# Refining a minibinder against a 4Fe-4S ferredoxin-type protein

Target, a 4Fe-4S ferredoxin-type domain-containing protein from the TACK group: MEIWVVTFQSGKHLKLTFDASKCLGCRACQIACATQLFSSLNLRESGIRVNGLPFNSNASFCKQCREPACMDHCDLNAIYLSGGVVMIDYDSCAGCKVCVKACPYDAMFWHEEKNLPIKCNLCNGNPRCVEVCPTHALEVEEEW

Starting minibinder: GRSILIAKALGKNIRYNKRLMKELNGGDDDEPDKYAKEIADEQEKELKKEFPDDPEAISTYKQMRRDIFGN

Folding the sequences together gives this model.
Amino acid sequence: MEIWVVTFQSGKHLKLTFDASKCLGCRACQIACATQLFSSLNLRESGIRVNGLPFNSNASFCKQCREPACMDHCDLNAIYLSGGVVMIDYDSCAGCKVCVKACPYDAMFWHEEKNLPIKCNLCNGNPRCVEVCPTHALEVEEEW
Amino acid sequence: GRSILIAKALGKNIRYNKRLMKELNGGDDDEPDKYAKEIADEQEKELKKEFPDDPEAISTYKQMRRDIFGN
Repeated sequence: MEIWVVTFQSGKHLKLTFDASKCLGCRACQIACATQLFSSLNLRESGIRVNGLPFNSNASFCKQCREPACMDHCDLNAIYLSGGVVMIDYDSCAGCKVCVKACPYDAMFWHEEKNLPIKCNLCNGNPRCVEVCPTHALEVEEEW
Repeated sequence: GRSILIAKALGKNIRYNKRLMKELNGGDDDEPDKYAKEIADEQEKELKKEFPDDPEAISTYKQMRRDIFGN
């Protein structure tokens, strides 16, 4: 007899975590994110936003929700799950901004010039913001 | 105090940001300075808002900005 389904495999779910006690407020994560998402040094093109001073900063970024409100409210189905990451199909997006208002964490941002939403997409599993964070205040975790 | 520590940390952040922007951009040095100055401007405003009665912290940060940007 051949055993072909013995090990239970749970779907993994990737997310960023942020430890404010380690954050220097340097914005390196925003720089790296803007470069990754838009080939730009413009911090307004980043899917992570850091505010505040060293030792008293906060960070806003997509939580990669298991039941994403942004996806549920997008009538054009431009927001979808791919490998546990909430993604945006910009070819399907009509620029209505509903997803920005739908996000309970205020982590869906708006590009005023390009008229499109901006959010963290975990860089397809290799987050650049984690690579550049000098104190490791940002990490990626797997959630089962 | 704590305000001077924060001002010095902000200055160190600018140096890191400039290096990172140059490495990630791979091109024109002037563009990294533009965006690094934008960050520095925003953080100067935050420093003034948090420590409005502390001119030494502001002066410290401004001097570090002058040293870094040459102005």

The binder lays two helices across the target. The first runs from the target's Leu53 and Pro54, past the Leu24–Cys26 loop, to a hydrophobic surface around Ala28, Ile31 and Val132. The second meets Arg27 and Gly52, and the connecting loop lies beside Leu41.

All structures and effects on binding here are computed, not measured. Each step changes the parent, the best design so far, and is compared with it.

## 1. Positions 2, 6, 21 and 38

The binder receives glutamine in place of Arg2, methionine in place of Ile6, serine in place of Met21 and leucine in place of Glu38. The calculation strongly disfavors this set.

No reliable pose emerges. In the parent, Met21 covers the target's Ile31 and Leu41, which small, polar serine could hardly do, but no single change can be blamed.

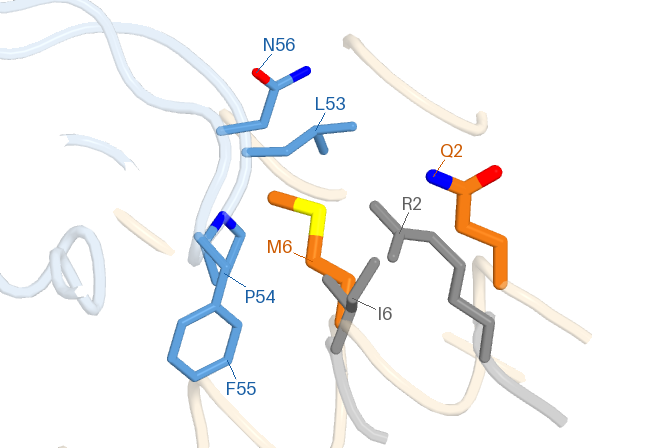
Methionine at 6 and glutamine at 2 with target Leu53, Pro54 and Phe55, with old side chains gray, new ones orange and target residues blue. Dashes in these pictures mark polar contacts in a single prediction; the discussion ignores those that don't recur across predictions.

## 2. Positions 5, 9, 17 and 46

With phenylalanine in place of Leu5, methionine in place of Ala9, glutamine in place of Asn17 and tyrosine in place of Glu46, the modelled interaction gets much weaker.

Tyr46 gives up glutamate's salt bridge to target Arg27 and hydrogen bond to Gly52. Gln17 preserves the bond to the target's Cys26 backbone, Met9 shifts from target Pro54 to Leu24, and Phe5 makes no lasting contact. Their separate effects are unknown.

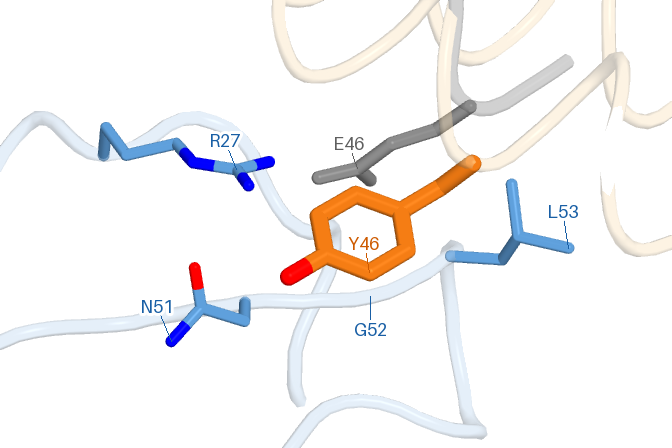
Tyrosine in place of Glu46, with target Arg27, Gly52 and Leu53.

## 3. Position 37

Arginine in place of Lys37 is predicted to be neutral. Neither side chain on the second helix engages the target, and the charge is conserved. The parent stays.

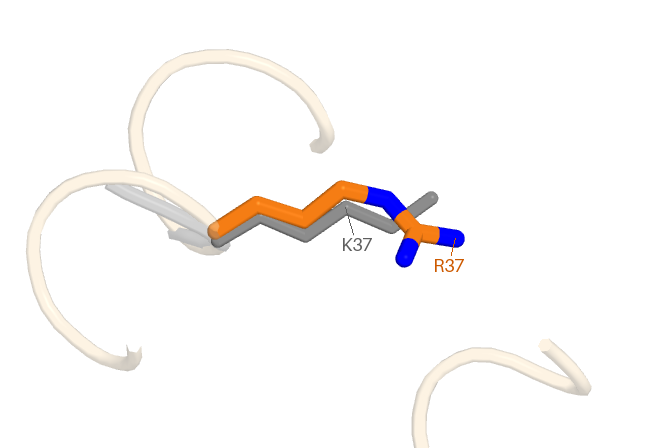
Arginine in place of Lys37, with no target residue near enough to draw.

## 4. Positions 9, 20, 38 and 51

Glutamate in place of Ala9, methionine in place of Leu20, threonine in place of Glu38 and glutamine in place of Phe51 are together predicted to be strongly deleterious.

Glu9 and Met20 keep their predecessors' partners, while positions 38 and 51 lose only glancing contacts. Elsewhere, binder Leu24 leaves target Ile31 and the Arg27 salt bridge breaks. A charge beside the target's nonpolar Pro54 may contribute.

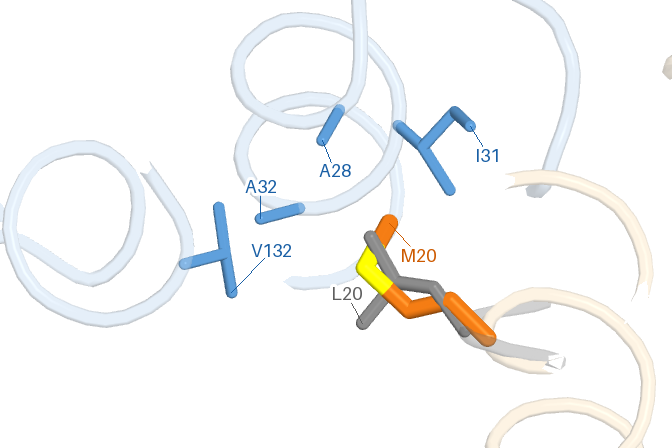
Methionine in place of Leu20, with target Ala28, Ile31 and Val132.

## 5. Position 10

Phenylalanine in place of Leu10 weakens the modelled interaction. The ring still rests on target Leu53 and Pro54, but the binder's neighboring Ile6 loses Leu53 and Ala9 loses Pro54. This suggests that a bulky ring crowds this part of the first helix.

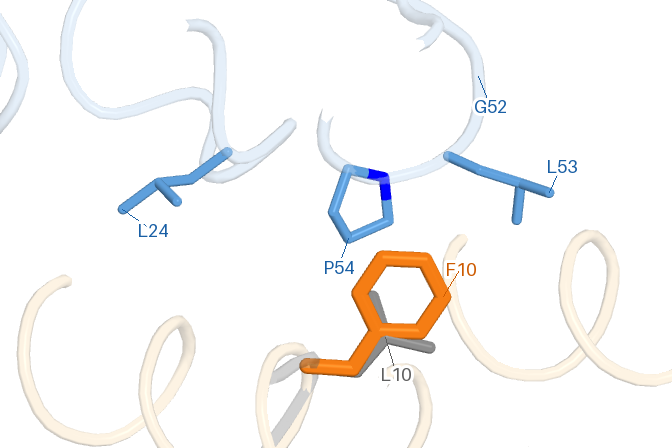
Phenylalanine in place of Leu10, with target Leu53 and Pro54.

## 6. Position 43

The calculation is indifferent to leucine in place of Gln43. Leucine cannot make glutamine's hydrogen bond to the target's Gly25 backbone and only grazes the surface. The binder's Glu46 also loses its salt bridge, so both polar links appear dispensable.

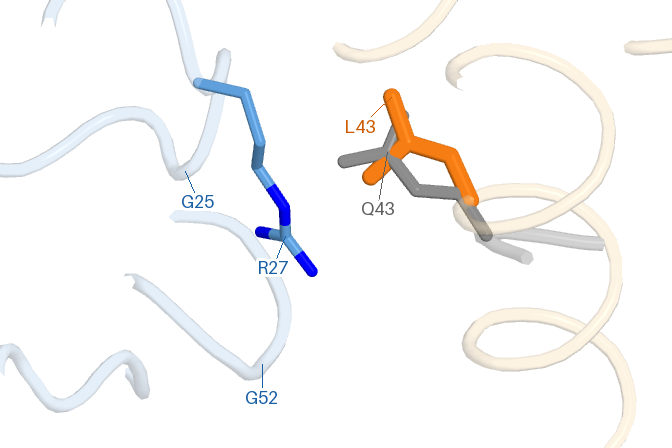
Leucine in place of Gln43, with target Gly25, Arg27 and Gly52.

## 7. Position 43

Lysine in place of Gln43 leaves the modelled interaction about the same. It bonds to the target's Gly52 backbone instead of Gly25, but brings positive charge near Arg27, and binder Ile39 loses some packing. Gains and losses may cancel, and the parent keeps glutamine.

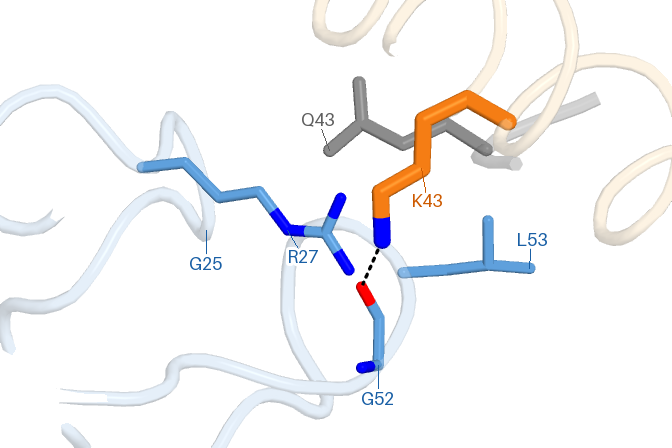
Lysine in place of Gln43, with target Gly25, Arg27 and Gly52.

## 8. Position 6

Threonine in place of Ile6 is predicted to be neutral. The smaller branched side chain retains target Leu53 and releases Pro54, a trim that the start of the first helix seems to tolerate.

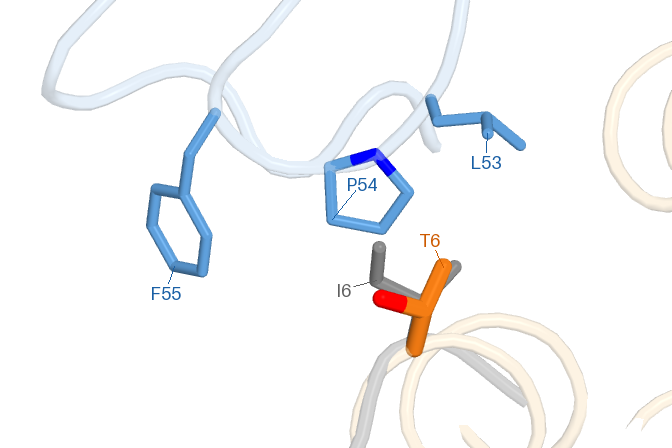
Threonine in place of Ile6, with target Leu53, Pro54 and Phe55.

## 9. Positions 13, 16, 17 and 39

This step puts leucine in place of Asn13, phenylalanine in place of Tyr16, isoleucine in place of Asn17 and leucine in place of Ile39. The calculation disfavors it.

The new side chains still pack, but the hydrogen bonds from binder positions 13, 16 and 17 to the target's Leu24, Val132 and Cys26 backbones vanish. Binder Leu20 and position 39 also leave target Ile31. Covering polar backbone groups without bonding to them is a plausible cost.

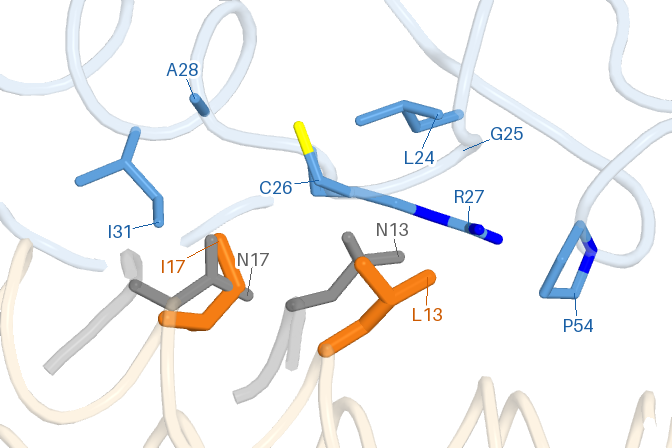
Leucine at 13 and isoleucine at 17, with the target's Leu24–Ala28 stretch and Ile31.

## 10. Positions 17, 21, 43 and 46

Leucine in place of Asn17, asparagine in place of Met21, glutamate in place of Gln43 and aspartate in place of Glu46 are predicted to be deleterious as a group.

Leu17 cannot bond to target Cys26, and Asn21 only skims Ile31 and Leu41. Glu43 loses the bond to target Gly25, while the shorter Asp46 misses Arg27 and Gly52. Both packing and polar contacts suffer, leaving the cause open.

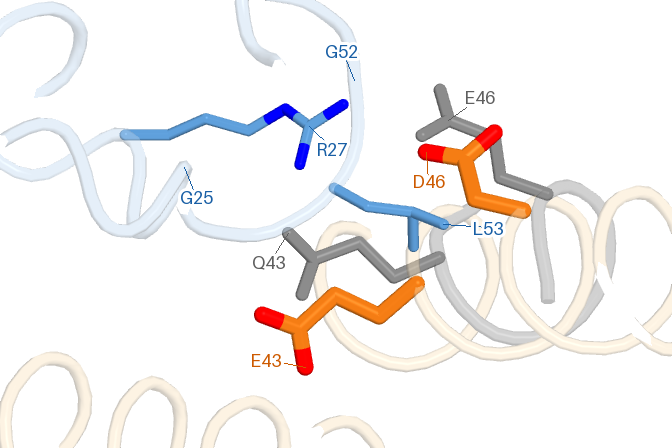
Aspartate at 46 and glutamate at 43, with target Gly25, Arg27 and Gly52.

## 11. Position 46

With leucine in place of Glu46, the predicted interaction hardly moves. Leucine keeps the packing against target Gly52 and Leu53 without the salt bridge or hydrogen bond. Losing those bonds is therefore unlikely, alone, to explain steps 2 and 10.

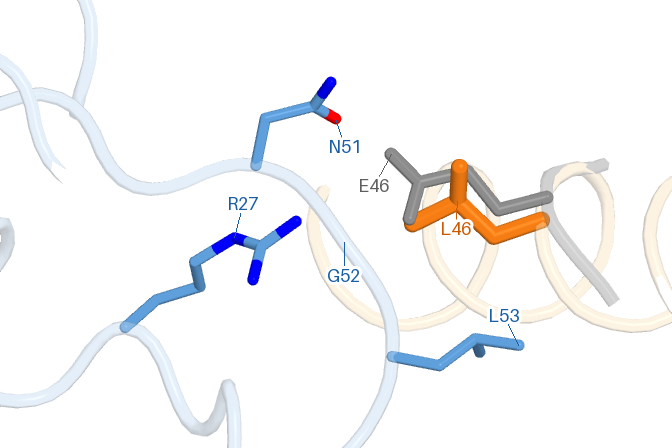
Leucine in place of Glu46, with target Arg27, Gly52 and Leu53.

## 12. Position 31

Isoleucine in place of the binder's Glu31 is predicted to be beneficial, and this design becomes the parent.

Glutamate in the connecting loop only brushes target Leu41, whereas isoleucine packs against it, taking over from binder Asn25 and Pro32. The gain probably comes from giving an exposed leucine a hydrophobic partner instead of a charged neighbor.

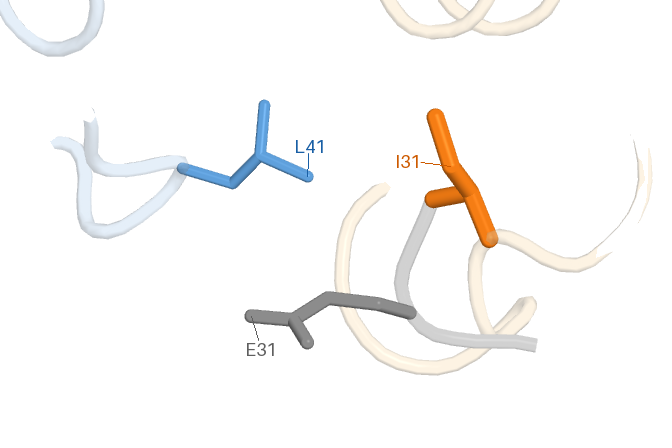
Isoleucine in place of binder Glu31, with target Leu41.

## 13. Positions 6, 10, 16 and 31

The modelled interaction gets far weaker with leucine in place of Ile6, glutamate in place of Leu10, phenylalanine in place of Tyr16 and tyrosine in place of the binder's Ile31.

The pose is too uncertain for contacts to be read. Phe16 lacks the hydroxyl for bonding to target Val132, and Glu10 puts charge where leucine meets a nonpolar patch, but these are only candidate causes.

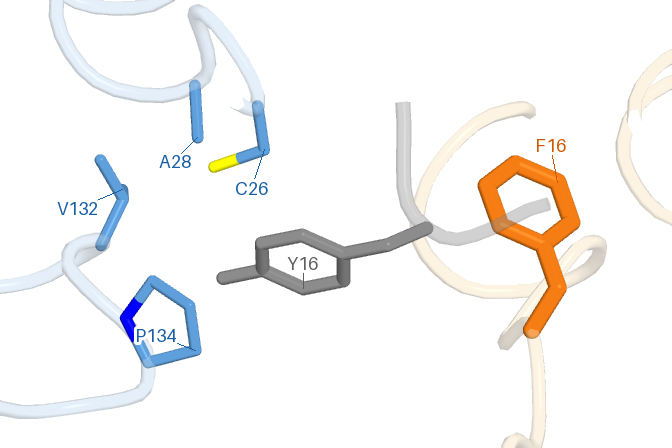
Phenylalanine in place of Tyr16, laid onto the parent's pose, with target Ala28, Val132 and Pro134.

## 14. Position 32

Isoleucine in place of Pro32 makes no real difference to the calculation. It only grazes target Leu41, which binder Ile31 already covers. Binder Asn25 gains contacts with target Thr35 and Leu41, while binder Leu24 loses target Ile31. Proline stays.

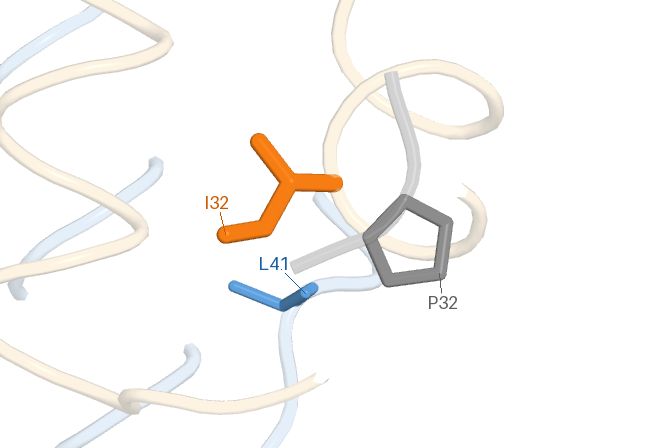
Isoleucine in place of Pro32, with target Leu41.

## 15. Positions 13, 21, 47 and 50

Serine in place of Asn13, glutamate in place of Met21, phenylalanine in place of Leu47 and aspartate in place of Glu50 are strongly disfavored by the calculation.

Ser13 lacks the bond to target Leu24, and Glu21 abandons the hydrophobic surface. Binder Asn17 and Leu20 also come away from target Ile31. Phe47 and Asp50 both touch target Leu53, which apparently cannot offset the loosened center.

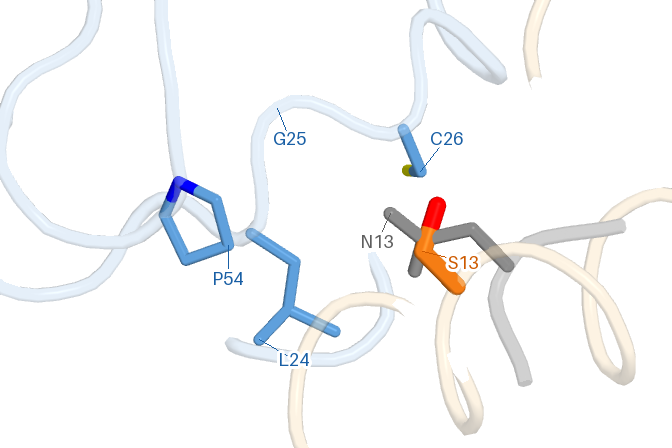
Serine in place of Asn13, with target Leu24, Gly25 and Cys26.

## 16. Position 5

Tyrosine in place of Leu5 is predicted to be neutral. Leucine has no stable partner here, and tyrosine just reaches target Phe55 while binder Ala9 loses Pro54. The position seems too peripheral to add much.

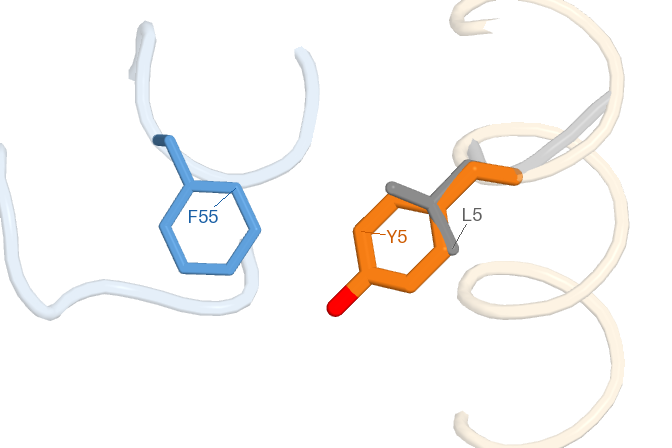
Tyrosine in place of Leu5, with target Phe55.

## 17. Position 43

Leucine in place of Gln43, now on the parent carrying Ile31, leaves the modelled interaction essentially unchanged. The hydrogen bond to target Gly25 again gives way to faint contacts, though this time the Arg27 salt bridge survives. The change is not kept.

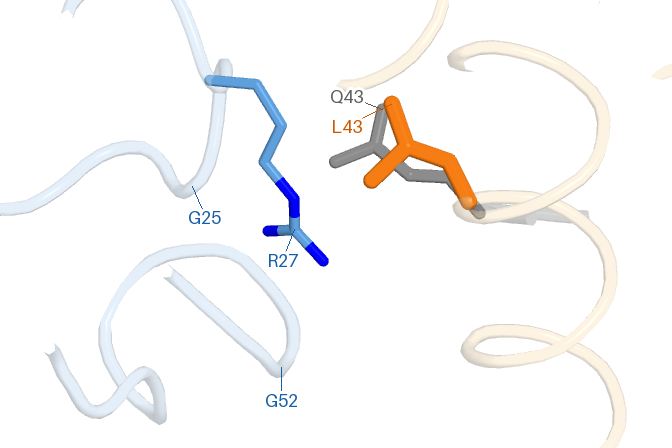
Leucine in place of Gln43, with target Gly25, Arg27 and Gly52.

## 18. Positions 1, 9, 10 and 29

Serine in place of Gly1, isoleucine in place of Ala9, glutamine in place of Leu10 and glutamate in place of Asp29 strengthen the modelled interaction. All four are carried forward.

Alanine touches only target Pro54, whereas Ile9 spans Leu24, Pro54 and Phe55. Gln10 keeps Pro54 but releases Leu53, as do binder Ile6 and Glu46. Ser1 and Glu29 do not engage the target. Better filling of the hydrophobic patch is a plausible explanation, although Ile9 is never tested alone.

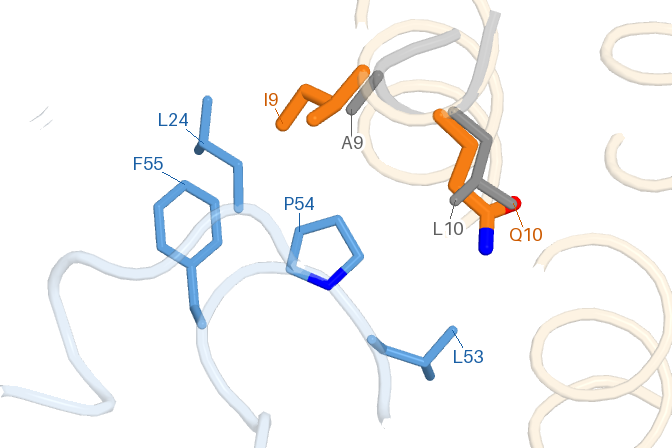
Isoleucine at 9 and glutamine at 10, with target Leu24, Leu53, Pro54 and Phe55.

## What the predictions favor

The best design combines steps 12 and 18. It is predicted to bind far better than the start, with a confidently modelled interface.

Final sequence: SRSILIAKIQGKNIRYNKRLMKELNGGDEDIPDKYAKEIADEQEKELKKEFPDDPEAISTYKQMRRDIFGN

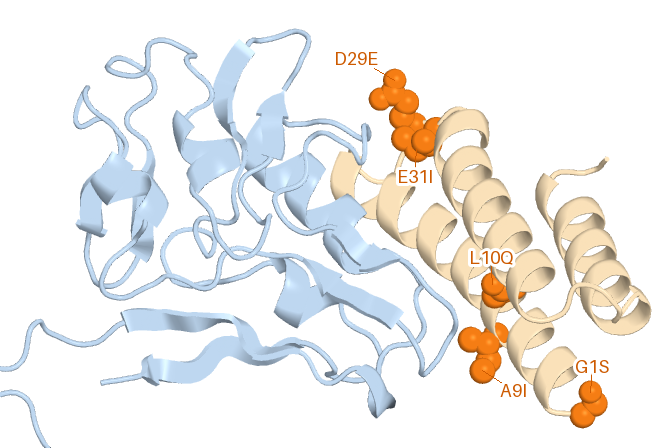
The final complex, with the target pale blue, the binder pale orange and side chains that differ from the start as orange spheres.

The predictions favor a first helix that combines hydrogen bonds with hydrophobic packing. Binder Asn13, Tyr16 and Asn17 bond to the target's backbone, while binder Leu20, Met21, Leu24 and Ile39 cover the surface around target Ile31. Every variant altering position 13, 16, 17, 20, 21 or 39 is disfavored, though always alongside other changes.

At the edges, the calculation favors branched hydrophobic side chains: isoleucine at binder position 31 against target Leu41 and, less certainly, at 9 against target Leu24, Pro54 and Phe55. Binder positions 43 and 46 accept leucine in place of their polar side chains, and positions 5, 6, 32 and 37 tolerate the single changes tried.

The predictions argue against a bulky ring at binder position 10 and, more tentatively, against polar residues at 21, charges beside target Pro54, and side chains at 13, 16 and 17 that cannot bond to the target's backbone.